Side chains at the interface of a nanobody and a bacterial cyclase

A lysine projecting from a helix, met by acidic side chains of the starting binder, is the most distinctive residue of this site. The target is a bacterial cyclase, possibly a single domain of it, and the binder is a nanobody. Every structure and binding effect described here is predicted by computation, not measured in a laboratory.

Target sequence: MATAIIEHWLEDYDRWLKVYTEHGPARVAAGMAGATVNQDVNDPNHAYVIKKDADLAAFKAFMDNPELKELMQAAGVKDIRVHIIGEGSVHDG

Starting binder: QVQLVESGGGSVQAGGSLRLSCAASGNTDSILSMGWFRQAPGKEREGVAALNTIDGETYYADSVKGRFTVSLDNAKNTVYLQMNSLKPEDTALYYCAADNKFSFKKRLDPDDYDYWGQGTQVTVSA

Predicted complex (target, then binder):
């Protein structure tokens, strides 16, 4: 399990969010539900989708879908960047 | 951390063929791009061929189109570069590179890649 952070550079956040929301059942079916969507504080069309407790094999299988690539392009996704990091820990201080 | 190990370099006469391999290990599930770059003495490193590891879409420098083919063996986390019709100007140190970025843009810029192998020498004699 890991944390996946997917940066999106978007033509229009509101247009993309509608498509992202409509695609929710596919994320549930793939085990990729429960991500947060966070916008850059200075650029509303730069968004971070953050999925904790991601199964990496499921993530790669979900991303290996030509239909998803076409959907991202139609939703106005200009680019993405994926970061795979370990699960967080809490420290006093 | 991703480690990349190239192999398959060597010497060949012009018109010949070589096949390079690059085995990836470590956190390979995060890799969305892999590619081949080359550097001749006194020149800057340049992109040769790359692919998206999700759907296998490929990109080539104009100087190698029709002669070189990049491919991926997902089961072995290994990318290959088949080099045919080699020319003396293909002589260079060839590097494998990888990155965790998926883009709708051609990814032949070395600045786009975070992980690099140590290189394998290709020498093409006239």
């Amino acid at each position: 399990m890991a944390t996946a952070i997917i940066e999106h550079w978007l033509e229009d956040y509101d247009r993309w969010l509608k498509v992202y929301t409509e695609h929710g059942p596919a994320r549930v079916a793939a085990g990729m539900a429960g991500a947060t969507v966070n916008q850059d504080v200075n650029d509303p069309n730069h968004a971070y989708v953050i999925k904790k407790d991601a199964d990496l094999a499921a993530f790669k299988a979900f991303m290996d879908n030509p239909e998803l690539k076409e959907l991202m392009q139609a939703a106005g996704v200009k680019d993405i960047r994926v970061h795979i990091i370990g699960e967080g820990s809490v420290h006093d201080g | 951390q991703v480690q990349l190990v190239e192999s398959g370099g060597g010497s060949v006469q012009a018109g010949g063929s070589l096949r390079l391999s690059c085995a990836a290990s470590g956190n390979t599930d995060s890799i969305l791009s892999m590619g081949w770059f080359r550097q001749a003495p006194g020149k800057e490193r340049e992109g040769v061929a790359a692919l998206n590891t999700i759907d296998g879409e490929t990109y080539y420098a104009d100087s190698v189109k029709g002669r070189f083919t990049v491919s991926l063996d997902n089961a072995k986390n290994t990318v290959y570069l088949q080099m045919n019709s080699l020319k003396p100007e293909d002589t260079a140190l060839y590097y494998c590179a990888a990155d965790n970025k998926f883009s709708f843009k051609k990814r032949l810029d070395p600045d786009d890649y975070d992980y690099w192998g140590q290189g394998t020498q290709v020498t093409v004699s006239a």

Numbering is sequential along each chain and follows no antibody scheme. The lysine is target Lys69, paired with Asp55 and Glu57 of the binder's CDR2 loop. CDR1 touches target Leu56 and Val82, while CDR3 lies along the target strand around Ile80. All mutations are in the binder, and each mutant is compared with the incumbent, the best design so far.

The first mutant has alanine in place of Asn100 and arginine in place of Ser103, both in CDR3. Asn100 grazes target Val82 and His83, and Ser103 hydrogen-bonds to target Asp79. The pair is predicted to diminish binding greatly. No reliable binding mode emerges, leaving the cause open, and the starting design stays.

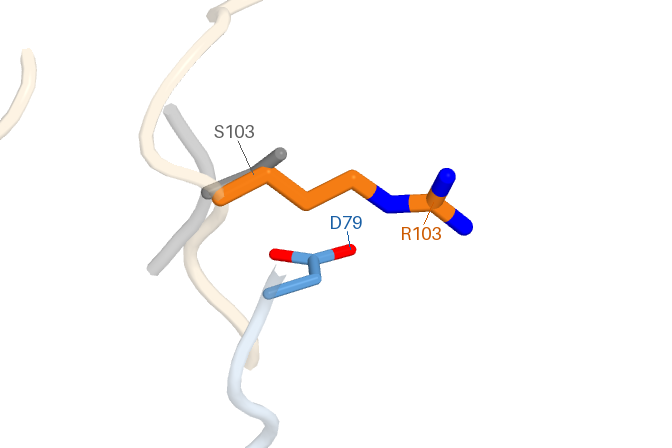
Arginine in place of Ser103 near target Asp79, with the old side chain gray, the new one orange and target residues blue. Only one of the repeated predictions is pictured each time, with dashes for its possible hydrogen bonds; only those that persist from model to model count as bonds in the text.

Next come glutamate in place of Asp29 in CDR1, which rests on target Leu56, and tyrosine in place of Lys101 in CDR3, which rests on target Arg81. This mutant is expected to enhance affinity substantially and becomes the incumbent. Glu29 keeps the Leu56 contact, while Tyr101 lies against target Trp9, Asp79 and Arg81 and hydrogen-bonds to Asp79. The binder shifts, bringing its Ser30 onto target Val82, Leu32 onto target Ile80 and framework Asn74 into a hydrogen bond with target Lys60. Trading a positive charge beside arginine for a ring with a hydroxyl plausibly helps, though neither mutation is tested alone.

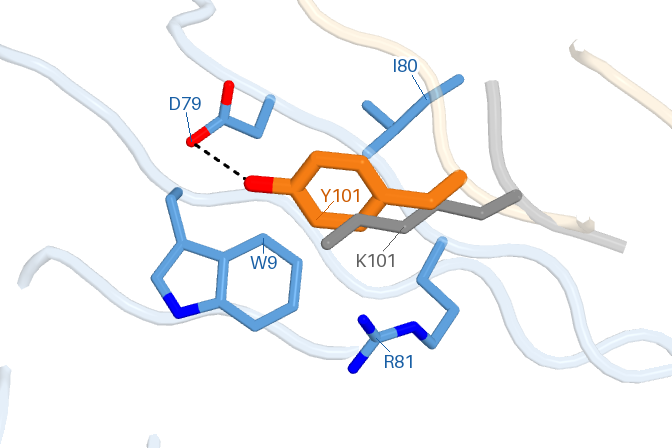
Tyrosine in place of Lys101, with target Trp9, Asp79, Ile80 and Arg81.

Serine in place of Asn100 is paired with histidine in place of Phe102. In the incumbent, Asn100 touches target Arg81 and bonds to the Val82 backbone, while Phe102 contacts target Met72 and Ile80 and pairs with the Ile80 backbone. The mutant ranks far worse. It finds no dependable placement; a polar ring may suit that greasy patch poorly, or serine may be too short to bond as asparagine does.

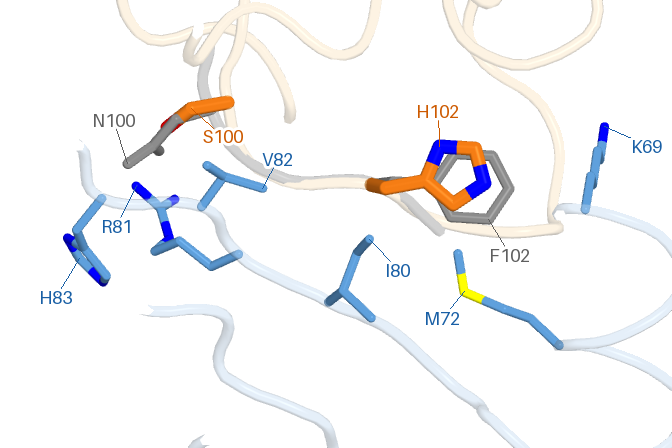
Histidine in place of Phe102 and serine in place of Asn100, with target Met72, Ile80, Arg81 and Val82.

Another mutant puts isoleucine in place of Asp55, salt-bridged to target Lys69, and leucine in place of Phe102, which spans target Met72 and Ile80. A large destabilization of the complex is predicted. Ile55 touches Lys69 but cannot pair with its charge, and Leu102 keeps Ile80 but misses Met72. Either loss could matter.

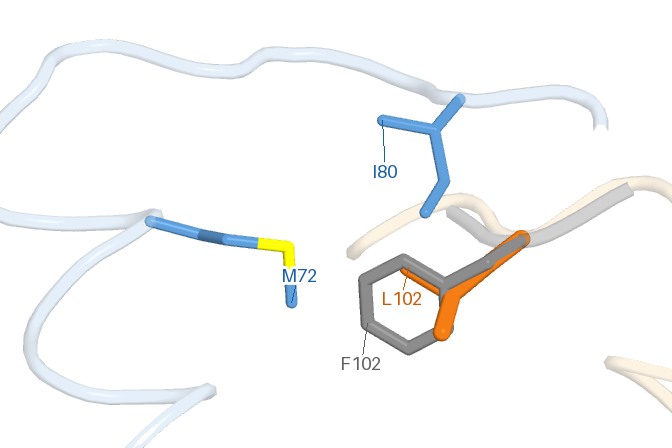
Leucine in place of Phe102, with target Met72 and Ile80.

Glutamine in place of Asp55, the partner of target Lys69, comes with arginine in place of Ser103, the partner of target Asp79. Together they are expected to reduce affinity sharply. Gln55 only brushes the target, and Arg103 gains a salt bridge to Asp79 but sits close to positive target Arg81. The binder shifts and loses CDR1 contacts, which may outweigh the new bridge.

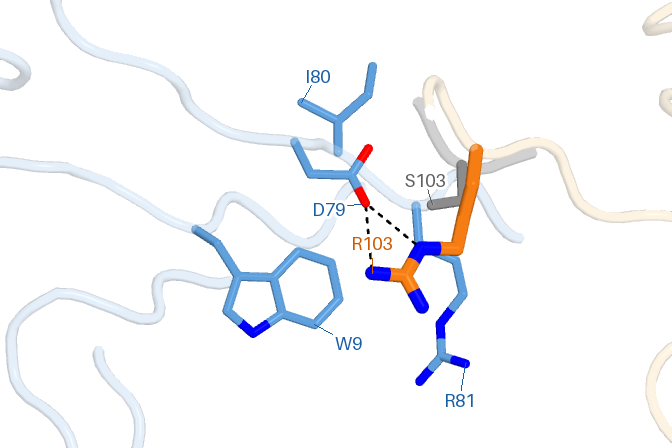
Arginine in place of Ser103, with target Trp9, Asp79, Ile80 and Arg81.

Aspartate in place of Leu32, which covers target Ile80 and Val82, is combined with valine in place of Phe102, which covers target Met72 and Ile80. Binding is predicted to diminish steeply. The complex has no trustworthy arrangement, perhaps because a charge and a smaller side chain now face the same hydrophobic patch.

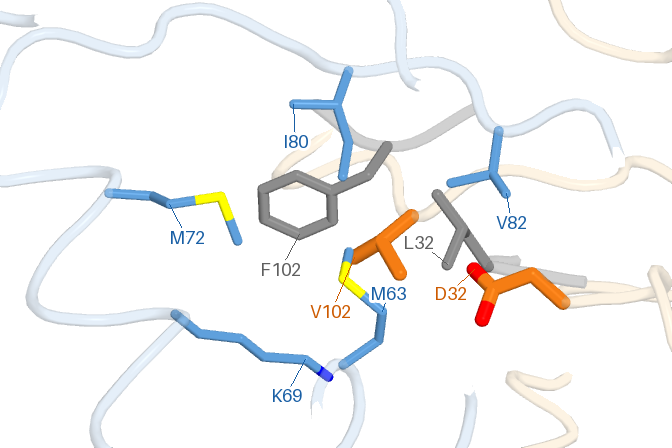
Valine in place of Phe102 and aspartate in place of Leu32, with target Met72, Ile80 and Val82.

A single mutation puts threonine in place of Ser30, which touches target Val82. It ranks far worse than the incumbent. Thr30 contacts target Ile84 instead, and binder Asn74 loses its hydrogen bonds to target Lys60 and Asp64. Branching next to the backbone may disturb how the loop sits.

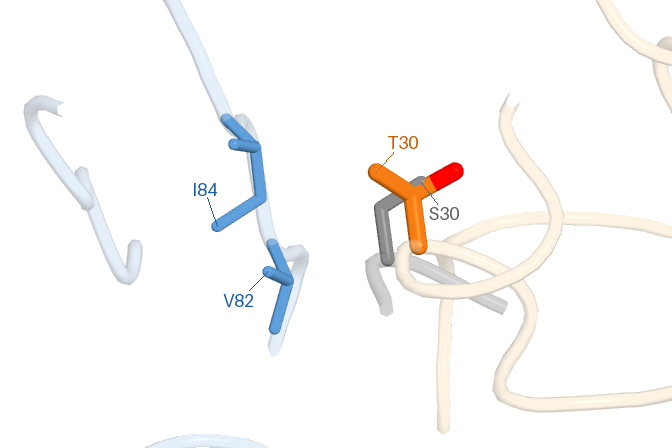
Threonine in place of Ser30, with target Val82 and Ile84.

Threonine in place of Ile54 in CDR2 accompanies tryptophan in place of Tyr101. Ile54 leans on target Lys69 and Met72, and Tyr101 on target Trp9, Asp79 and Arg81. The combination is predicted to destabilize the complex severely. With no credible bound structure, lost hydrophobic bulk at 54 and an oversized ring at 101 are only guesses.

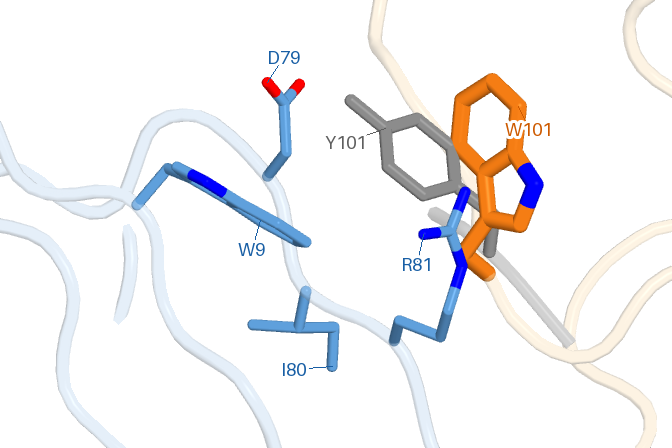
Tryptophan in place of Tyr101, with target Trp9, Asp79, Ile80 and Arg81.

The next mutant has isoleucine in place of Tyr101, hydrogen-bonded to target Asp79, and methionine in place of Phe104, which touches target Lys69 and Gln73. It is expected to reduce affinity. Met104 contacts target Met72 and Gln73 and pairs with the Lys78 backbone, but Ile101 retains only Arg81. Losing the reach to Trp9 and Asp79 may cost more than methionine returns.

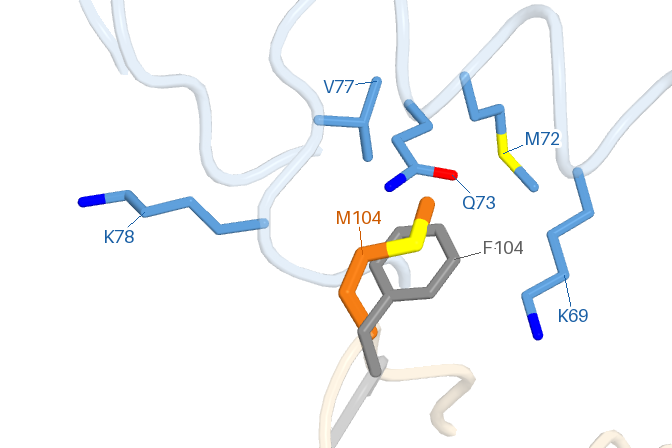
Methionine in place of Phe104, with target Lys69, Met72, Gln73 and Lys78.

Valine in place of Ile54 shortens the side chain against target Lys69 and Met72, while arginine in place of Asn100 alters the residue bonded to the target's Val82 backbone. The mutant ranks far worse. It settles into no clear position; repulsion from target Arg81 is one possible cause, thinner packing at 54 another.

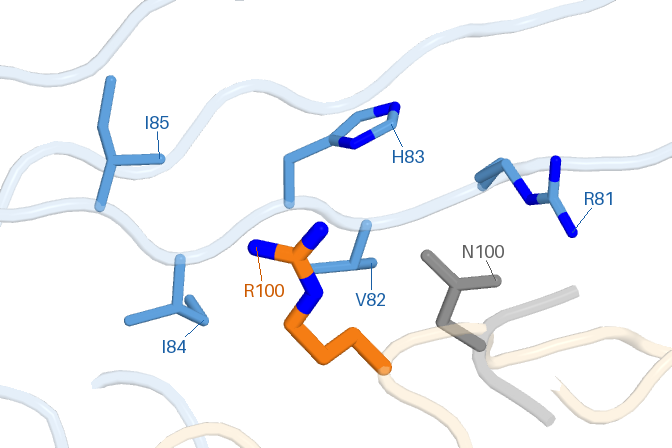
Arginine in place of Asn100, with target Arg81, Val82, His83 and Ile84.

Valine in place of Thr53, a CDR2 residue with no lasting target contact, is joined by leucine in place of Phe102, which lies on target Met72 and Ile80. The prediction is for greatly diminished binding. Val53 likewise stays off the target, and Leu102 merely skims Ile80 and Arg81. The missing ring is the likelier cause, though an indirect effect of Val53 is possible.

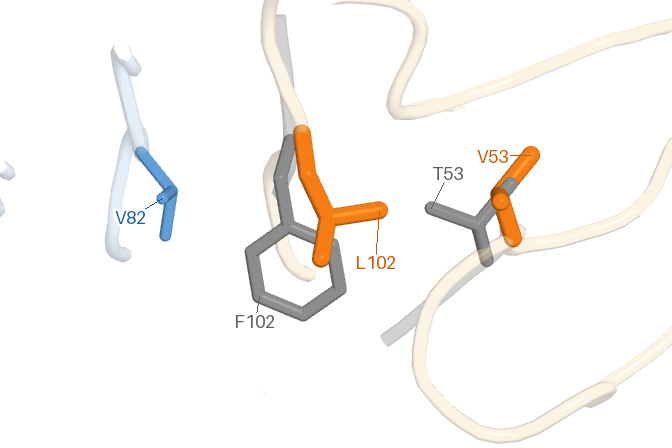
Leucine in place of Phe102 and valine in place of Thr53, with target Val82.

Tryptophan in place of Leu32 enlarges the side chain facing target Ile80 and Val82. This alone is predicted to destabilize the complex heavily. No convincing binding mode remains, suggesting that the space is too tight for an indole ring.

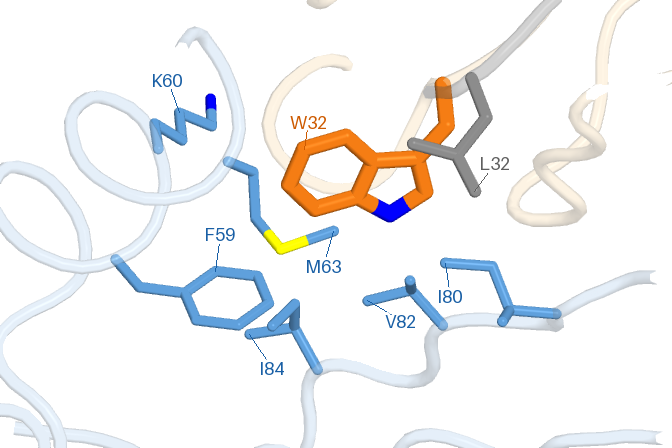
Tryptophan in place of Leu32, with target Phe59, Met63, Ile80 and Val82.

Glutamate in place of Asp55, at target Lys69, is tried with asparagine in place of Tyr101, at target Trp9, Asp79 and Arg81. A large reduction in affinity is expected. Glu55 preserves the salt bridge, but Asn101 touches only target His83, and the binder shifts, rearranging its CDR1 contacts. The tyrosine may therefore help fix the binder's position.

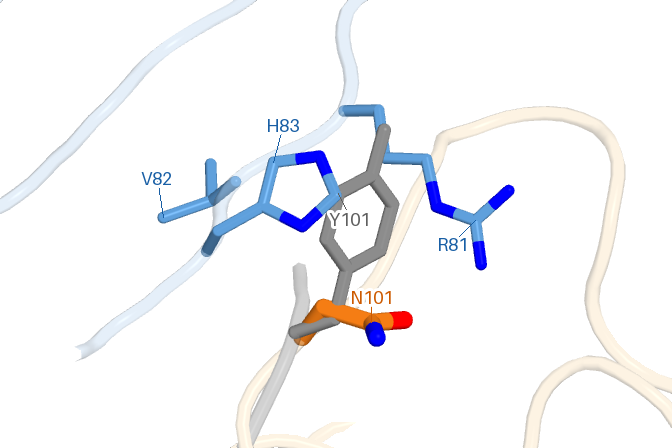
Asparagine in place of Tyr101, with target Arg81, Val82 and His83.

Valine in place of Phe102, the ring on target Met72 and Ile80, is now tested alone. It ranks far worse. Val102 still touches Ile80 but loses Met72 and the backbone pairing, and binder Asn74 loses its hydrogen bonds. Binder Phe104 picks up target Met72 and Val77, apparently without compensating. The ring at 102 seems to matter in its own right.

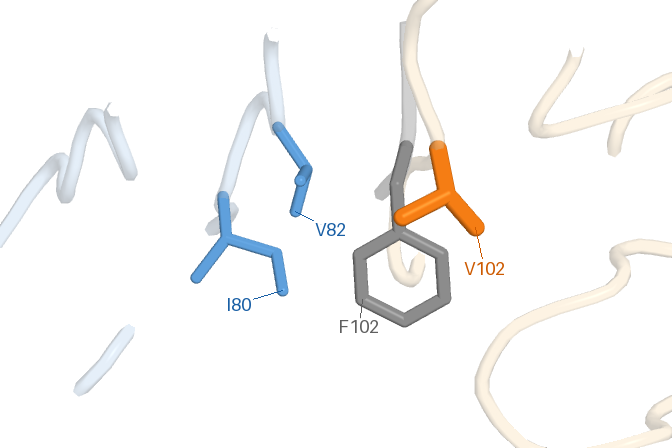
Valine in place of Phe102, with target Ile80 and Val82.

Glutamate in place of Ser30 revisits the CDR1 contact with target Val82. It is predicted to boost binding, and this mutant becomes the incumbent. Glu30 lies against target Ile84 and hydrogen-bonds to its backbone, while binder Ile54 gains target Ile80. Threonine also touches Ile84, so the likely advantage is a longer, flexible side chain that reaches the backbone.

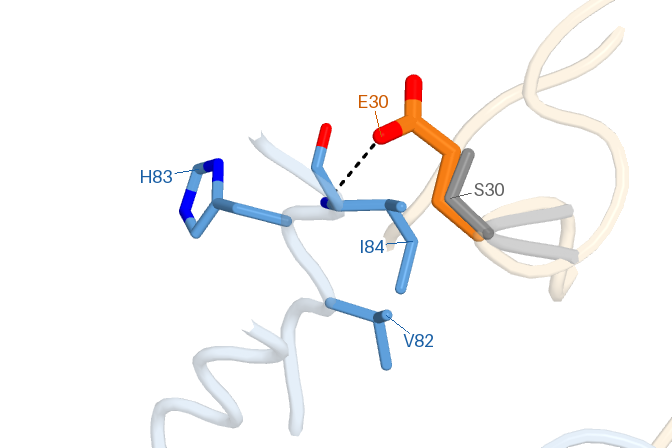
Glutamate in place of Ser30, with target Val82, His83 and Ile84.

Valine in place of Asn27 in CDR1 comes with glutamine in place of Asp114 in CDR3. The old residues graze target Ile84 and Arg81, respectively. The pair is predicted to stabilize the complex and is carried forward. Val27 nestles against Ile84, Gln114 makes no lasting contact, and binder Asp99 forms a salt bridge with Arg81. Better hydrophobic packing or a better-placed acidic partner for Arg81 could be responsible.

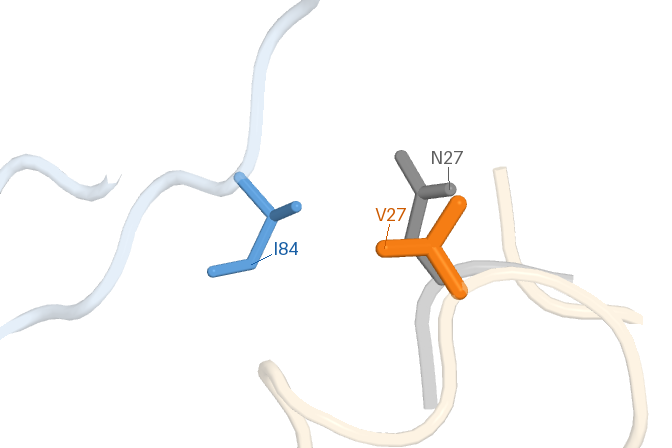
Valine in place of Asn27, with target Ile84.

Phenylalanine goes in place of Glu29, which now rests on target Leu56 and Phe59. The mutation is expected to reduce affinity greatly. Phe29 keeps Leu56 but trades Phe59 for Lys60. The contacts do not explain so large an effect.

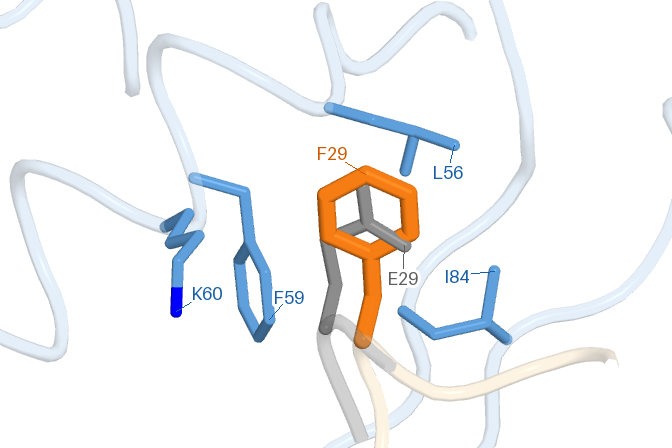
Phenylalanine in place of Glu29, with target Leu56, Phe59, Lys60 and Ile84.

Arginine in place of Asp55 reverses the charge against target Lys69, which the aspartate now touches without a salt bridge. The mutant ranks far worse. Arg55 still touches Lys69 and forms a salt bridge with target Glu70, but binder Ile54 loses target Met72 and binder Asp99 loses its bridge to target Arg81. A long, positive side chain beside lysine may unsettle the wider interface.

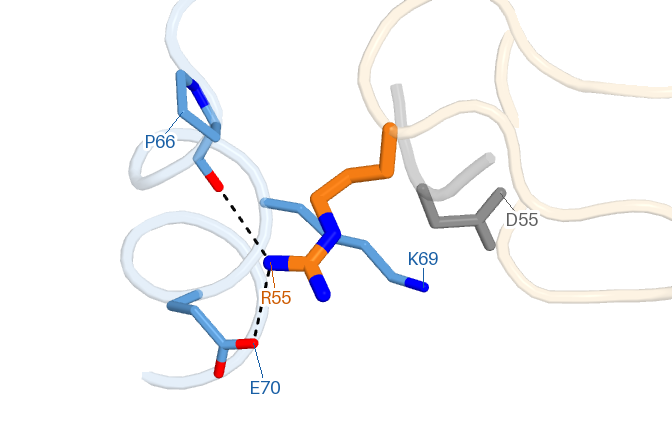
Arginine in place of Asp55, with target Pro66, Lys69 and Glu70.

The best design overall carries Val27, Glu29, Glu30, Tyr101 and Gln114. It ranks far better than the start, and its interface is predicted with confidence, though with Glu30 resting on target Val82 rather than Ile84.

Final binder: QVQLVESGGGSVQAGGSLRLSCAASGVTEEILSMGWFRQAPGKEREGVAALNTIDGETYYADSVKGRFTVSLDNAKNTVYLQMNSLKPEDTALYYCAADNYFSFKKRLDPDDYQYWGQGTQVTVSA

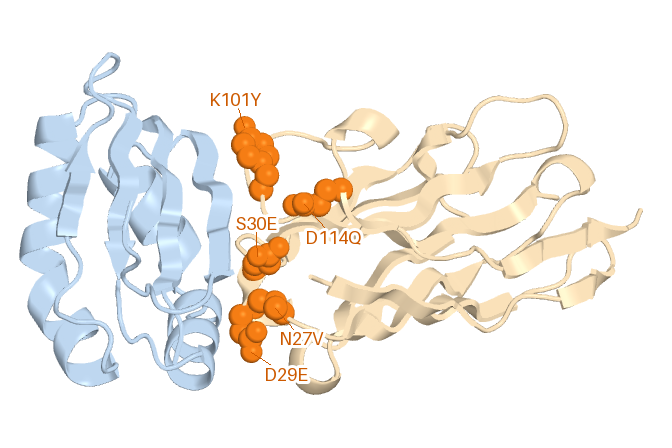
The final complex, with the target pale blue, the binder pale orange and side chains that differ from the start as orange spheres.

The predictions favor a binder that pairs its CDR3 backbone with target Ile80 and Val82 and covers the adjoining hydrophobic surface with well-fitted side chains: phenylalanine at 102 for Met72 and Ile80, leucine at 32 for Ile80 and Val82, and isoleucine at 54 for Leu68, Lys69, Met72 and Ile80. Tyrosine at 101 suits target Trp9, Asp79 and Arg81, and asparagine at 100 bonds to the strand, although positions 54, 100 and 101 are only ever changed alongside another. Around this core, the preferred binder has valine at 27 against target Ile84, glutamates at 29 and 30, aspartate at 55 by target Lys69, aspartate at 99 by target Arg81, and Asn74 bonded to target Lys60 and Asp64. The predictions argue against shrinking 102, aromatic bulk at 29 or 32, threonine at 30 and arginine at 55, and less directly against positive charge beside target Arg81.